The starting design is an antibody Fv set against a mostly helical surface of its target, the insertion element IS150 protein InsJ-like helix-turn-helix domain-containing protein from Bacillota.

Target: MIDMIQKQNILLSYYREGKSQREIEAMTGIARKTISKYIREYEQWRQEVEMSEKHSDIGELIQAIVEAPTYRWT

Starting design: VH: EVQLVESGGGLVQPGGSLRLSCAASGFTSSTLFIHWVRQAPGQGLEWVAYIDSPFGLISYADSVKGRFTISADTSKNTAYLQMNSLRAEDTAVYYCARDLVYTYGGRLYMALRYWGQGTLVTVSS VL: DIQMTQSPSSLSASVGDRVTITCRASQSIGNGLAWYQQKPGKAPKLLIYSASRLQSGVPSRFSGSRSGTDFTLTISSLQPEDFATYYCQQGIFRRLLLTFGQGTKVEIK

Predicted complex (target, then binder):
């Protein structure tokens, strides 16, 4: 079982240091399948949060449109 | 409404310490994706540090590594920058910012969507 | 390390002019380029991300383009409120760090 600190260090090696998953496997002894899983889980989490915040931005746009002056035809 | 508010800036002597806070509000999730970016007087922008929370991924610019520590308290929606061993070249307005991520060609990228107003740190004898 | 080189460092232009600012990356950054506007005493404001995508609420006179490692911000018809300093920024997530260009100051004649 891998603790949170080890998971964080694996992801730091991948993102900050730019190491390949193969290099991280060689350095840590942790299976590439597990490393790949952590990368996918992190990226999915970031994208899910981003989608949630885009929904909020859409709501702000809709409100701006509603508050814009309306023209009445005669 | 999304807001980021920095605090904790001030005047400090070289070798001293200071702790900055970045309070976040109005986000739809209980997450912090906080960058610190500084701007020395009359100069450009310099990225300083990053934290995600609650996951806890952390990164520092080489210029501050070993002297600055970024942290977060998700329950308070607040990120912190502990600045130790301060030098005159650390004098700057310090902004906190929240990133957005986007994909292109199957890769992730970052931009800084939300910014605070900044807090001034002056390191002077 | 990725360096971002902006040009020009400053320019003067009249209301209505087309203004072009360039940013060159020292190595490939894909589409990981953002543009910011900063007015004196204010925080930067995101204008464009992913090289050419306009951030919500940004006027359509702003546009961005990419050719290899060269990136361009264009203001099609300069307005008085566009007086500001502009920064480019690379943000490859794989590097987990950001780099800004030196900035371009746009002054109204």
């Amino acid at each position: 079982m891998i603790d949170m600190i080890q998971k964080q260090n694996i992801l730091l090696s991948y993102y900050r240091e730019g190491k390949s998953q193969r290099e991280i496997e060689a350095m840590t002894g942790i299976a590439r399948k597990t490393i790949s899983k952590y990368i996918r889980e992190y990226e999915q989490w970031r994208q899910e949060v981003e989608m949630s915040e885009k929904h909020s931005d859409i709501g702000e746009l809709i409100q701006a449109i509603v508050e814009a002056p309306t023209y009445r035809w005669t | 409404e999304v807001q980021l508010v920095e605090s904790g800036g001030g005047l400090v002597q070289p070798g001293g310490s200071l702790r900055l806070s970045c309070a976040a509000s109005g986000f739809t999730s209980s997450t912090l994706f906080i960058h610190w970016v500084r701007q020395a007087p009359g100069q450009g922008l310099e990225w300083v540090a990053y934290i995600d929370s609650p996951f806890g991924l952390i990164s520092y610019a080489d210029s501050v590594k070993g002297r600055f520590t970024i942290s977060a308290d998700t329950s308070k929606n607040t990120a912190y920058l502990q600045m130790n061993s301060l030098r005159a070249e650390d004098t700057a307005v310090y902004y906190c910012a929240r990133d957005l991520v986007y994909t292109y060609g199957g890769r992730l990228y970052m931009a800084l969507r939300y910014w605070g107003q900044g807090t001034l740190v002056t390191v002077s004898s | 390390d990725i360096q971002m080189t902006q040009s020009p460092s400053s320019l003067s232009a009249s209301v209505g002019d087309r203004v072009t600012i360039t940013c060159r990356a020292s190595q490939s950054i894909g589409n990981g380029l953002a543009w910011y506007q900063q007015k004196p005493g204010k925080a930067p404001k995101l204008l464009i991300y992913s090289a050419s995508r306009l951030q919500s609420g940004v006027p359509s006179r702003f546009s961005g383009s990419r050719s290899g490692t060269d990136f361009t911000l264009t203001i099609s018809s300069l307005q008085p409120e566009d007086f500001a300093t502009y920064y480019c920024q690379q943000g490859i997530f794989r590097r987990l760090l950001l780099t800004f260009g030196q900035g371009t100051k746009v002054e109204i004649k």

All structures and outcomes here are predictions of a structural model, plausible but untested by experiment. Binder residues are marked HC (heavy chain) or LC (light chain) and numbered sequentially along each chain, not by an antibody convention.

From CDR-H2, HC F55 and HC L57 cover a largely nonpolar patch that includes target L11, L12, Y42 and W45, while HC D52 hydrogen bonds to target Y42. Target R46 is surrounded: HC F33 and HC V101 rest against it, HC Y50 hydrogen bonds to it, and HC D99 forms a salt bridge with it. HC R98 pairs with target E53. In CDR-L3, LC F93 and LC L96 meet target Y15, and LC R94 hydrogen bonds to the backbone of target Y14, G18 and K19. Each design below is made from, and compared with, the best so far, called the incumbent.

HC L57R is predicted to be strongly deleterious. The leucine lies against target L11, L12 and Y42, whereas the arginine design cannot be placed reliably. A likely reason is that a charged group loses its water on this patch and gets little in return.

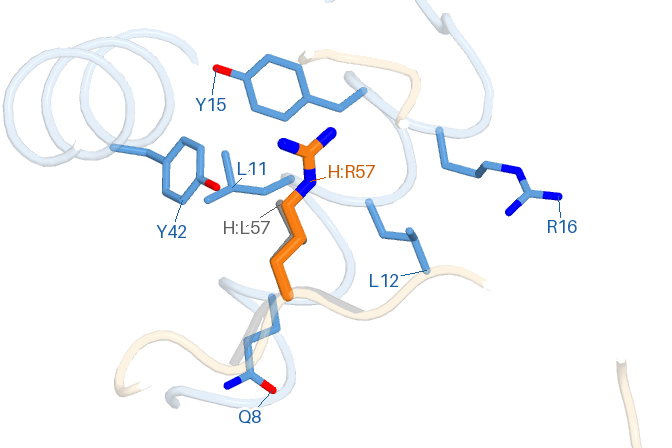
HC L57R laid onto the earlier design's pose, with the old side chain in gray, the new one in orange, and target residues including L11, L12 and Y42 in blue. Here and below, any dashes link polar atoms that lie close in one sampled model; a bond that most other predictions lack is treated as absent in the text.

HC G56L is predicted to be neutral, and the incumbent stands. The glycine grazes target Q8, and the leucine adds only glancing contact with target L12 and R16. There appears to be room for a side chain but little for it to grip.

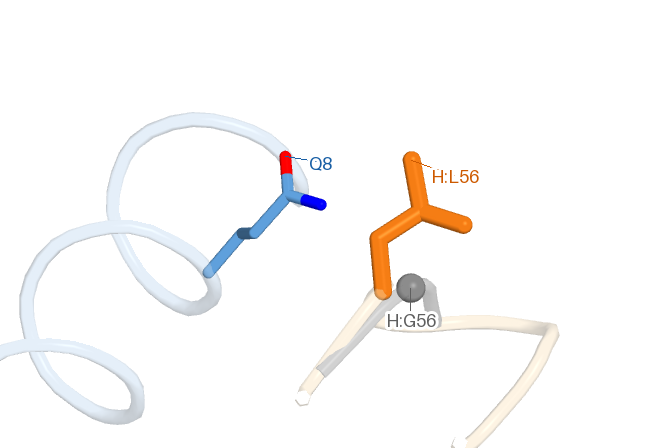
HC G56L near target Q8, with the old binder laid onto the new pose.

With HC L108K, the design is less likely to bind, by the model, and is set aside. The leucine rests on target E43, so a lysine might seem to offer a salt bridge. No dependable pose emerges, however, and the cause of the loss remains uncertain.

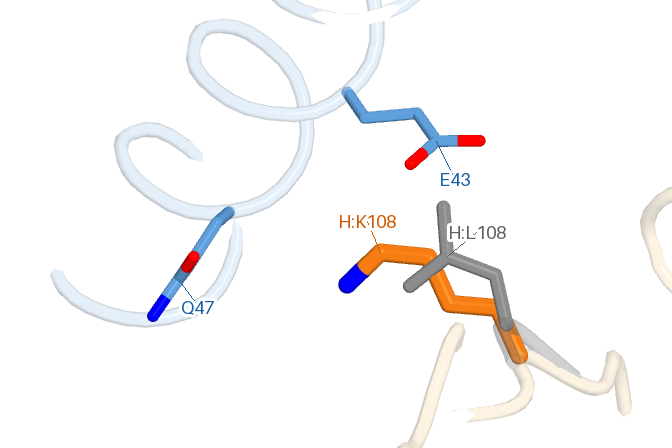
HC L108K with target E43 and Q47.

HC D52E is predicted to be beneficial and gives a new incumbent. The aspartate both touches target Y42 and hydrogen bonds to it, while the glutamate keeps the contact without the bond. An extra methylene may place the same charge more comfortably, but the contacts do not explain the gain.

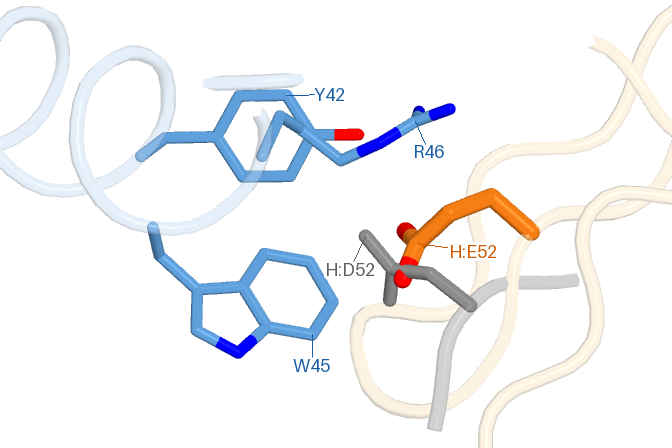
HC D52E with target Y42, W45 and R46.

LC F93D makes the design far less likely to bind, by the model. The phenylalanine ring sits against target Y15 and Y42, and with aspartate the placement of the binder becomes uncertain. The substitution probably costs twice, removing aromatic contact and putting a strongly hydrated charge in its place.

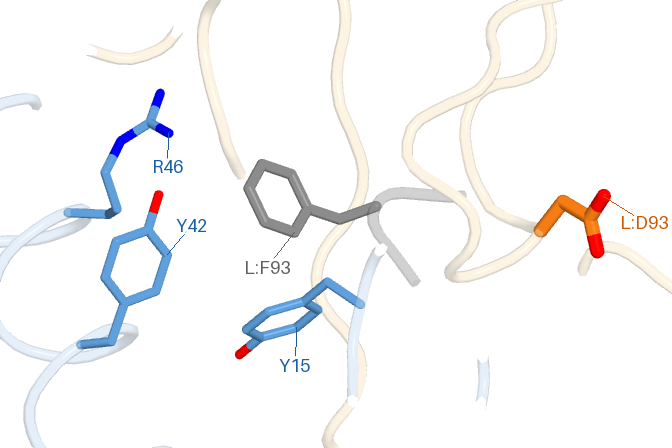
LC F93D laid onto the earlier design's pose, with target Y15, Y42 and R46.

For HC F55W the predicted effect is beneficial, and the substitution is carried forward with HC D52E. In the incumbent, the phenylalanine contacts target M4, L11, Y42 and W45, with a backbone hydrogen bond to target Q8. Tryptophan keeps all of this and also presses against target K7 and Q8. The broader ring seems to fill the space between the target's helices more completely.

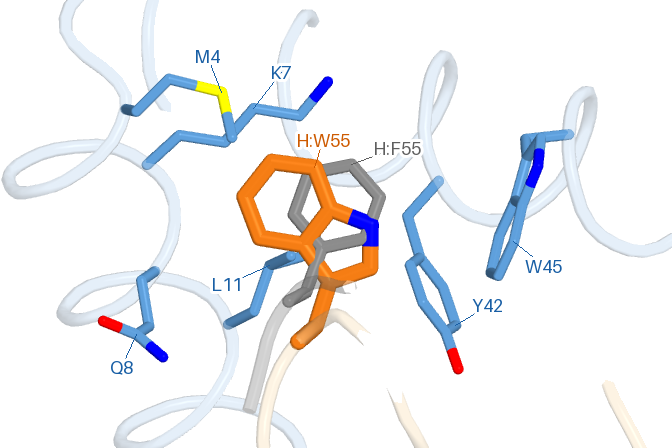
HC F55W among target M4, K7, Q8, L11, Y42 and W45.

The design with LC R95G is more likely to bind, by the model, and becomes the incumbent. Both residues make the same backbone-to-backbone hydrogen bond with target Y15, so the contacts give no reason for the difference. Glycine may ease the turn of the loop, or it may help to remove a positive charge near target R16.

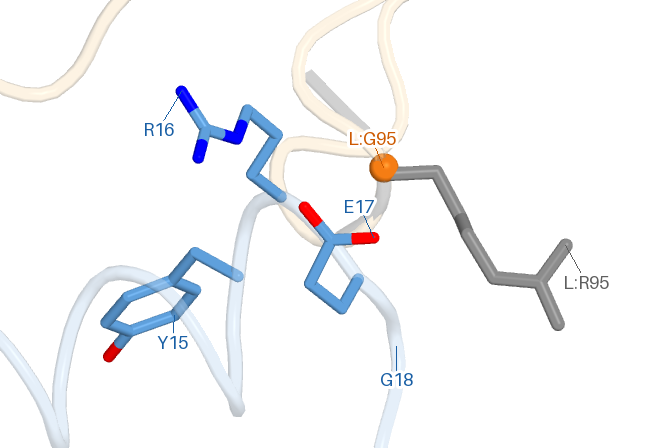
LC R95G beside target Y15, R16, E17 and G18.

HC L57H is predicted to be highly deleterious. Histidine still meets target L11 and L12 but exchanges target Y42 for R16, and the binder moves. HC E52 gains bonds to target Y42 and R46, while the losses include the bond from HC Y50 to target R46 and the contact of LC L96 with target Y15. Together with the arginine result, this suggests that the site prefers an aliphatic side chain to a polar one.

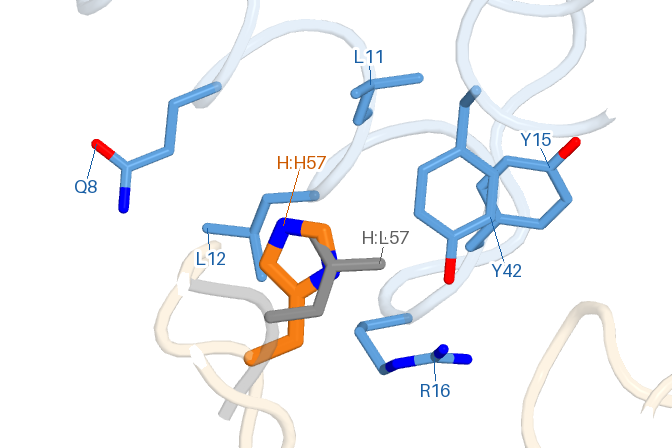
HC L57H with target L11, L12, R16 and Y42.

HC T31N leaves the design about as likely to bind, by the model, and is not kept. Asparagine loosens the contact that threonine makes with target W45. Nearby, HC F27 and the backbones of HC T28 and HC S29 engage target E53, while HC T28 gives up a hydrogen bond to target S52. These changes may roughly cancel.

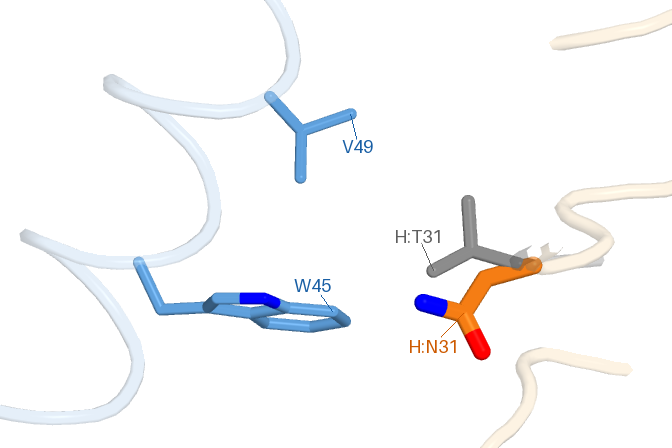
HC T31N with target W45 and V49.

The prediction for LC F93W is strongly deleterious. Tryptophan retains target Y15 but loses Y42, and farther off HC W55 and HC V101 no longer lie against target Q8 and E50, respectively. Since aspartate also fares badly here, the site appears to need a nonpolar group of about phenylalanine's size and shape.

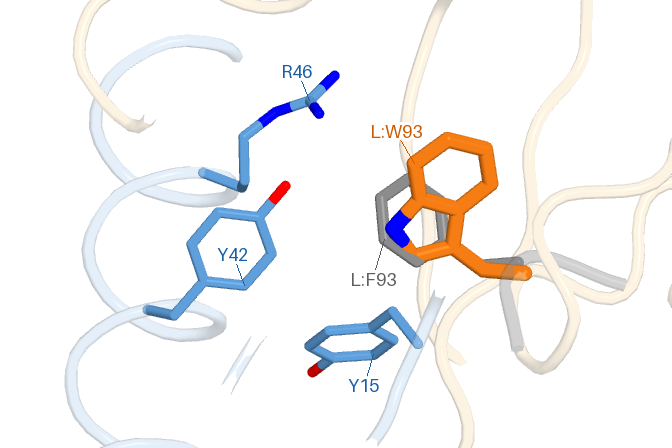
LC F93W with target Y15, Y42 and R46.

HC L108K, now made in an incumbent with three substitutions, leaves the design much less likely to bind, by the model. The leucine here only brushes target E43, and the lysine makes fuller contact but no salt bridge. Meanwhile HC Y50 loses its bond to target R46, HC E52 its contact with target Y42, and HC W55 its close fit against target Q8. An opposite charge nearby apparently does not compensate for the disturbance.

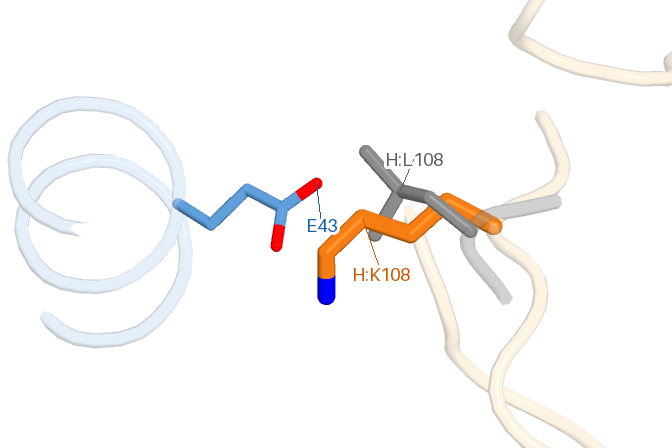
HC L108K beside target E43.

HC P54A is predicted to be beneficial and passes into the incumbent. Alanine touches target W45 just as proline does. In CDR-H1, HC F27 gains contact with target E53, the backbones of HC T28 and HC S29 hydrogen bond to that residue, and HC T28 releases target S52. Removing proline's constraint may let the loops settle. The same rearrangement accompanies the neutral HC T31N, however, so it is not enough by itself to explain the gain.

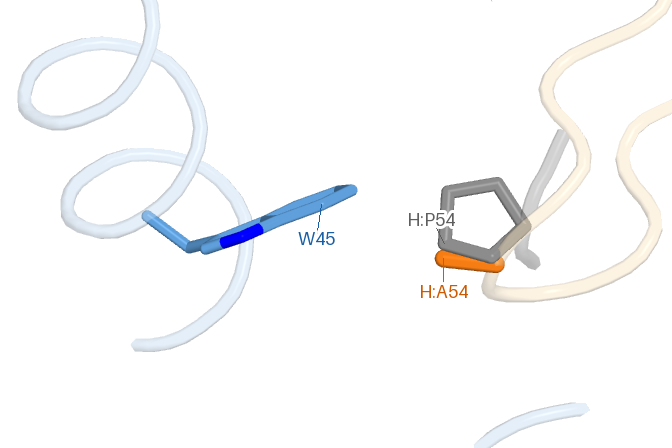
HC P54A beside target W45.

With HC I58W the predicted effect is neutral, so isoleucine stays. The backbone hydrogen bond to target R16 persists, and the indole adds contact with that arginine. At target Q8, a backbone bond from HC G56 appears as close contact from HC W55 lapses. The added bulk seems to bring no net return.

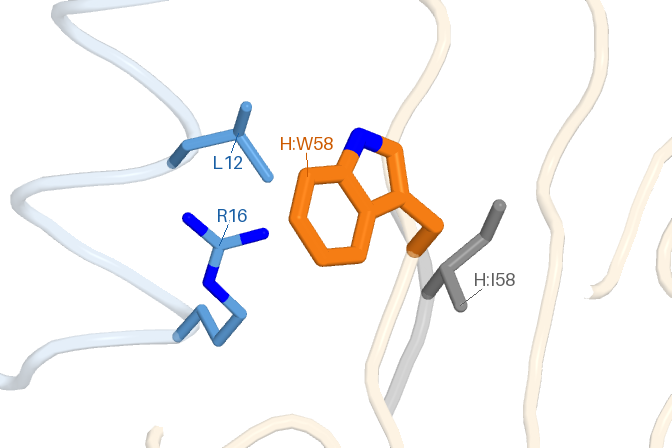
HC I58W with target L12 and R16.

HC D99Y yields a design that is less likely to bind, by the model. The aspartate forms a salt bridge with target R46, though it also lies near the like charge of target E50. Tyrosine touches and hydrogen bonds to target R46, but the binder shifts and HC Y50 loses its own bond to that residue. The charge pair is probably worth more than relief from the repulsion.

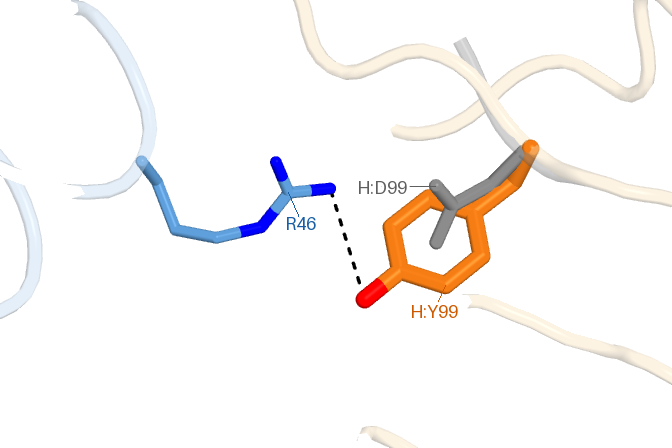
HC D99Y at target R46, with the old binder laid onto the new pose.

HC L108F is predicted to be neutral and is not adopted. The ring extends the leucine's contact with target E43 to R46 and Q47, while the binder repositions and the bond from HC Y50 to target R46 breaks. Set beside the lysine designs, this suggests that the position tolerates nonpolar bulk better than positive charge.

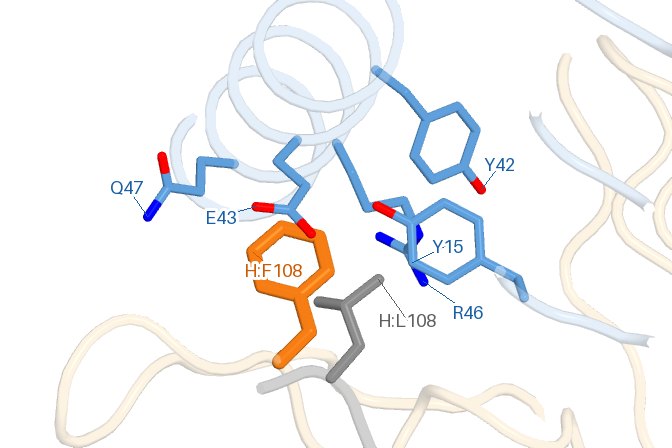
HC L108F with target Y15, Y42, E43, R46 and Q47.

The HC T28I design is about as likely to bind as the incumbent, by the model, and does not replace it. Isoleucine trades the threonine's hydrogen bond to target S56 for van der Waals contact with target E53 and S56. The backbone bond to target E53 survives, which may explain the tolerance.

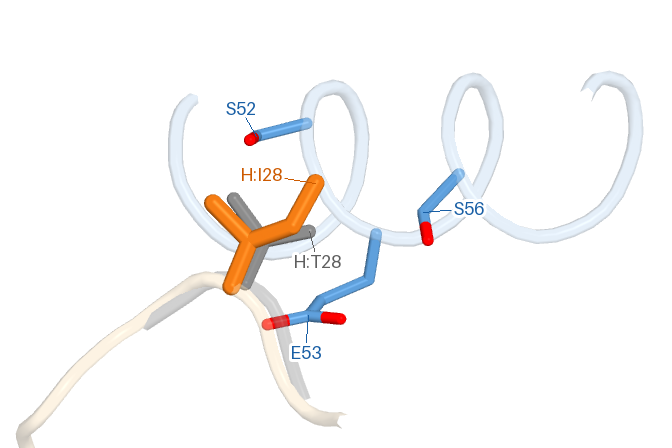
HC T28I with target S52, E53 and S56.

HC T31V has a neutral predicted effect, leaving the incumbent in place. Valine has nearly the shape of threonine and likewise rests on target W45, so the hydroxyl appears dispensable.

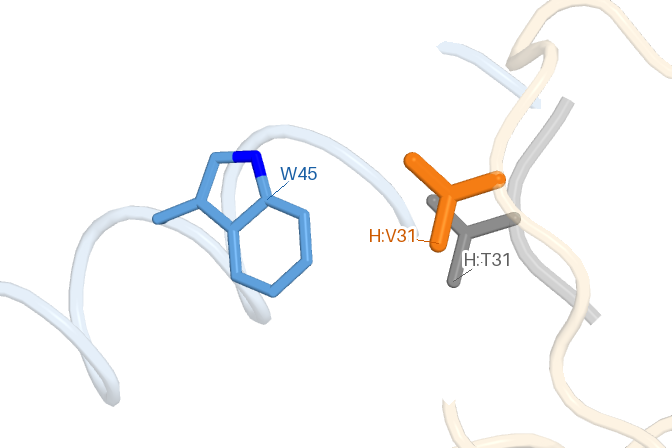
HC T31V beside target W45.

The best design overall is HC D52E + HC P54A + HC F55W + LC R95G. By the model it is far more likely to bind than the starting design, and its interface is predicted with confidence. In this complex HC E52 hydrogen bonds to target Y42 and touches target W45.

Final design: VH: EVQLVESGGGLVQPGGSLRLSCAASGFTSSTLFIHWVRQAPGQGLEWVAYIESAWGLISYADSVKGRFTISADTSKNTAYLQMNSLRAEDTAVYYCARDLVYTYGGRLYMALRYWGQGTLVTVSS VL: DIQMTQSPSSLSASVGDRVTITCRASQSIGNGLAWYQQKPGKAPKLLIYSASRLQSGVPSRFSGSRSGTDFTLTISSLQPEDFATYYCQQGIFRGLLLTFGQGTKVEIK

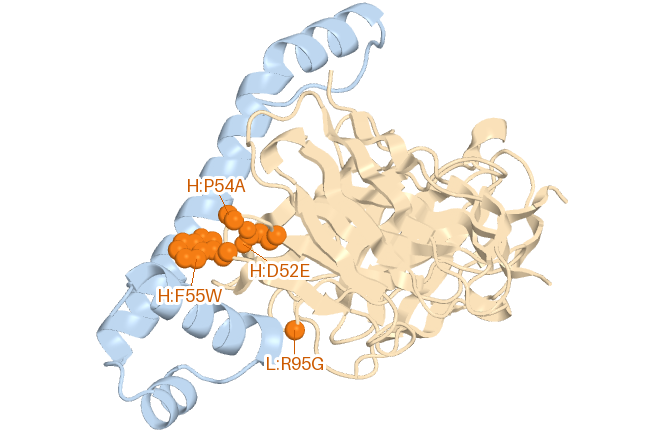
The whole final complex, with the target in pale blue, the binder in pale orange, and the side chains that differ from the start as orange spheres.

Against this target, the predictions favor closely fitted nonpolar side chains over target L11, L12, Y15, Y42 and W45: tryptophan at HC 55, leucine at HC 57 and phenylalanine at LC 93. Size has to be judged site by site, since the same change from phenylalanine to tryptophan helps at HC 55 and does great harm at LC 93. Beside this core they favor aspartate at HC 99 to pair with target R46, glutamate at HC 52, a nonpolar residue at HC 108, and the small residues alanine at HC 54 and glycine at LC 95. HC 28, 31, 56 and 58 accept the substitutions tried without clear gain. The predictions weigh against charged or polar side chains at HC 57, an acid or a larger ring at LC 93, lysine at HC 108, and trading the salt bridge to target R46 for a tyrosine's hydrogen bond.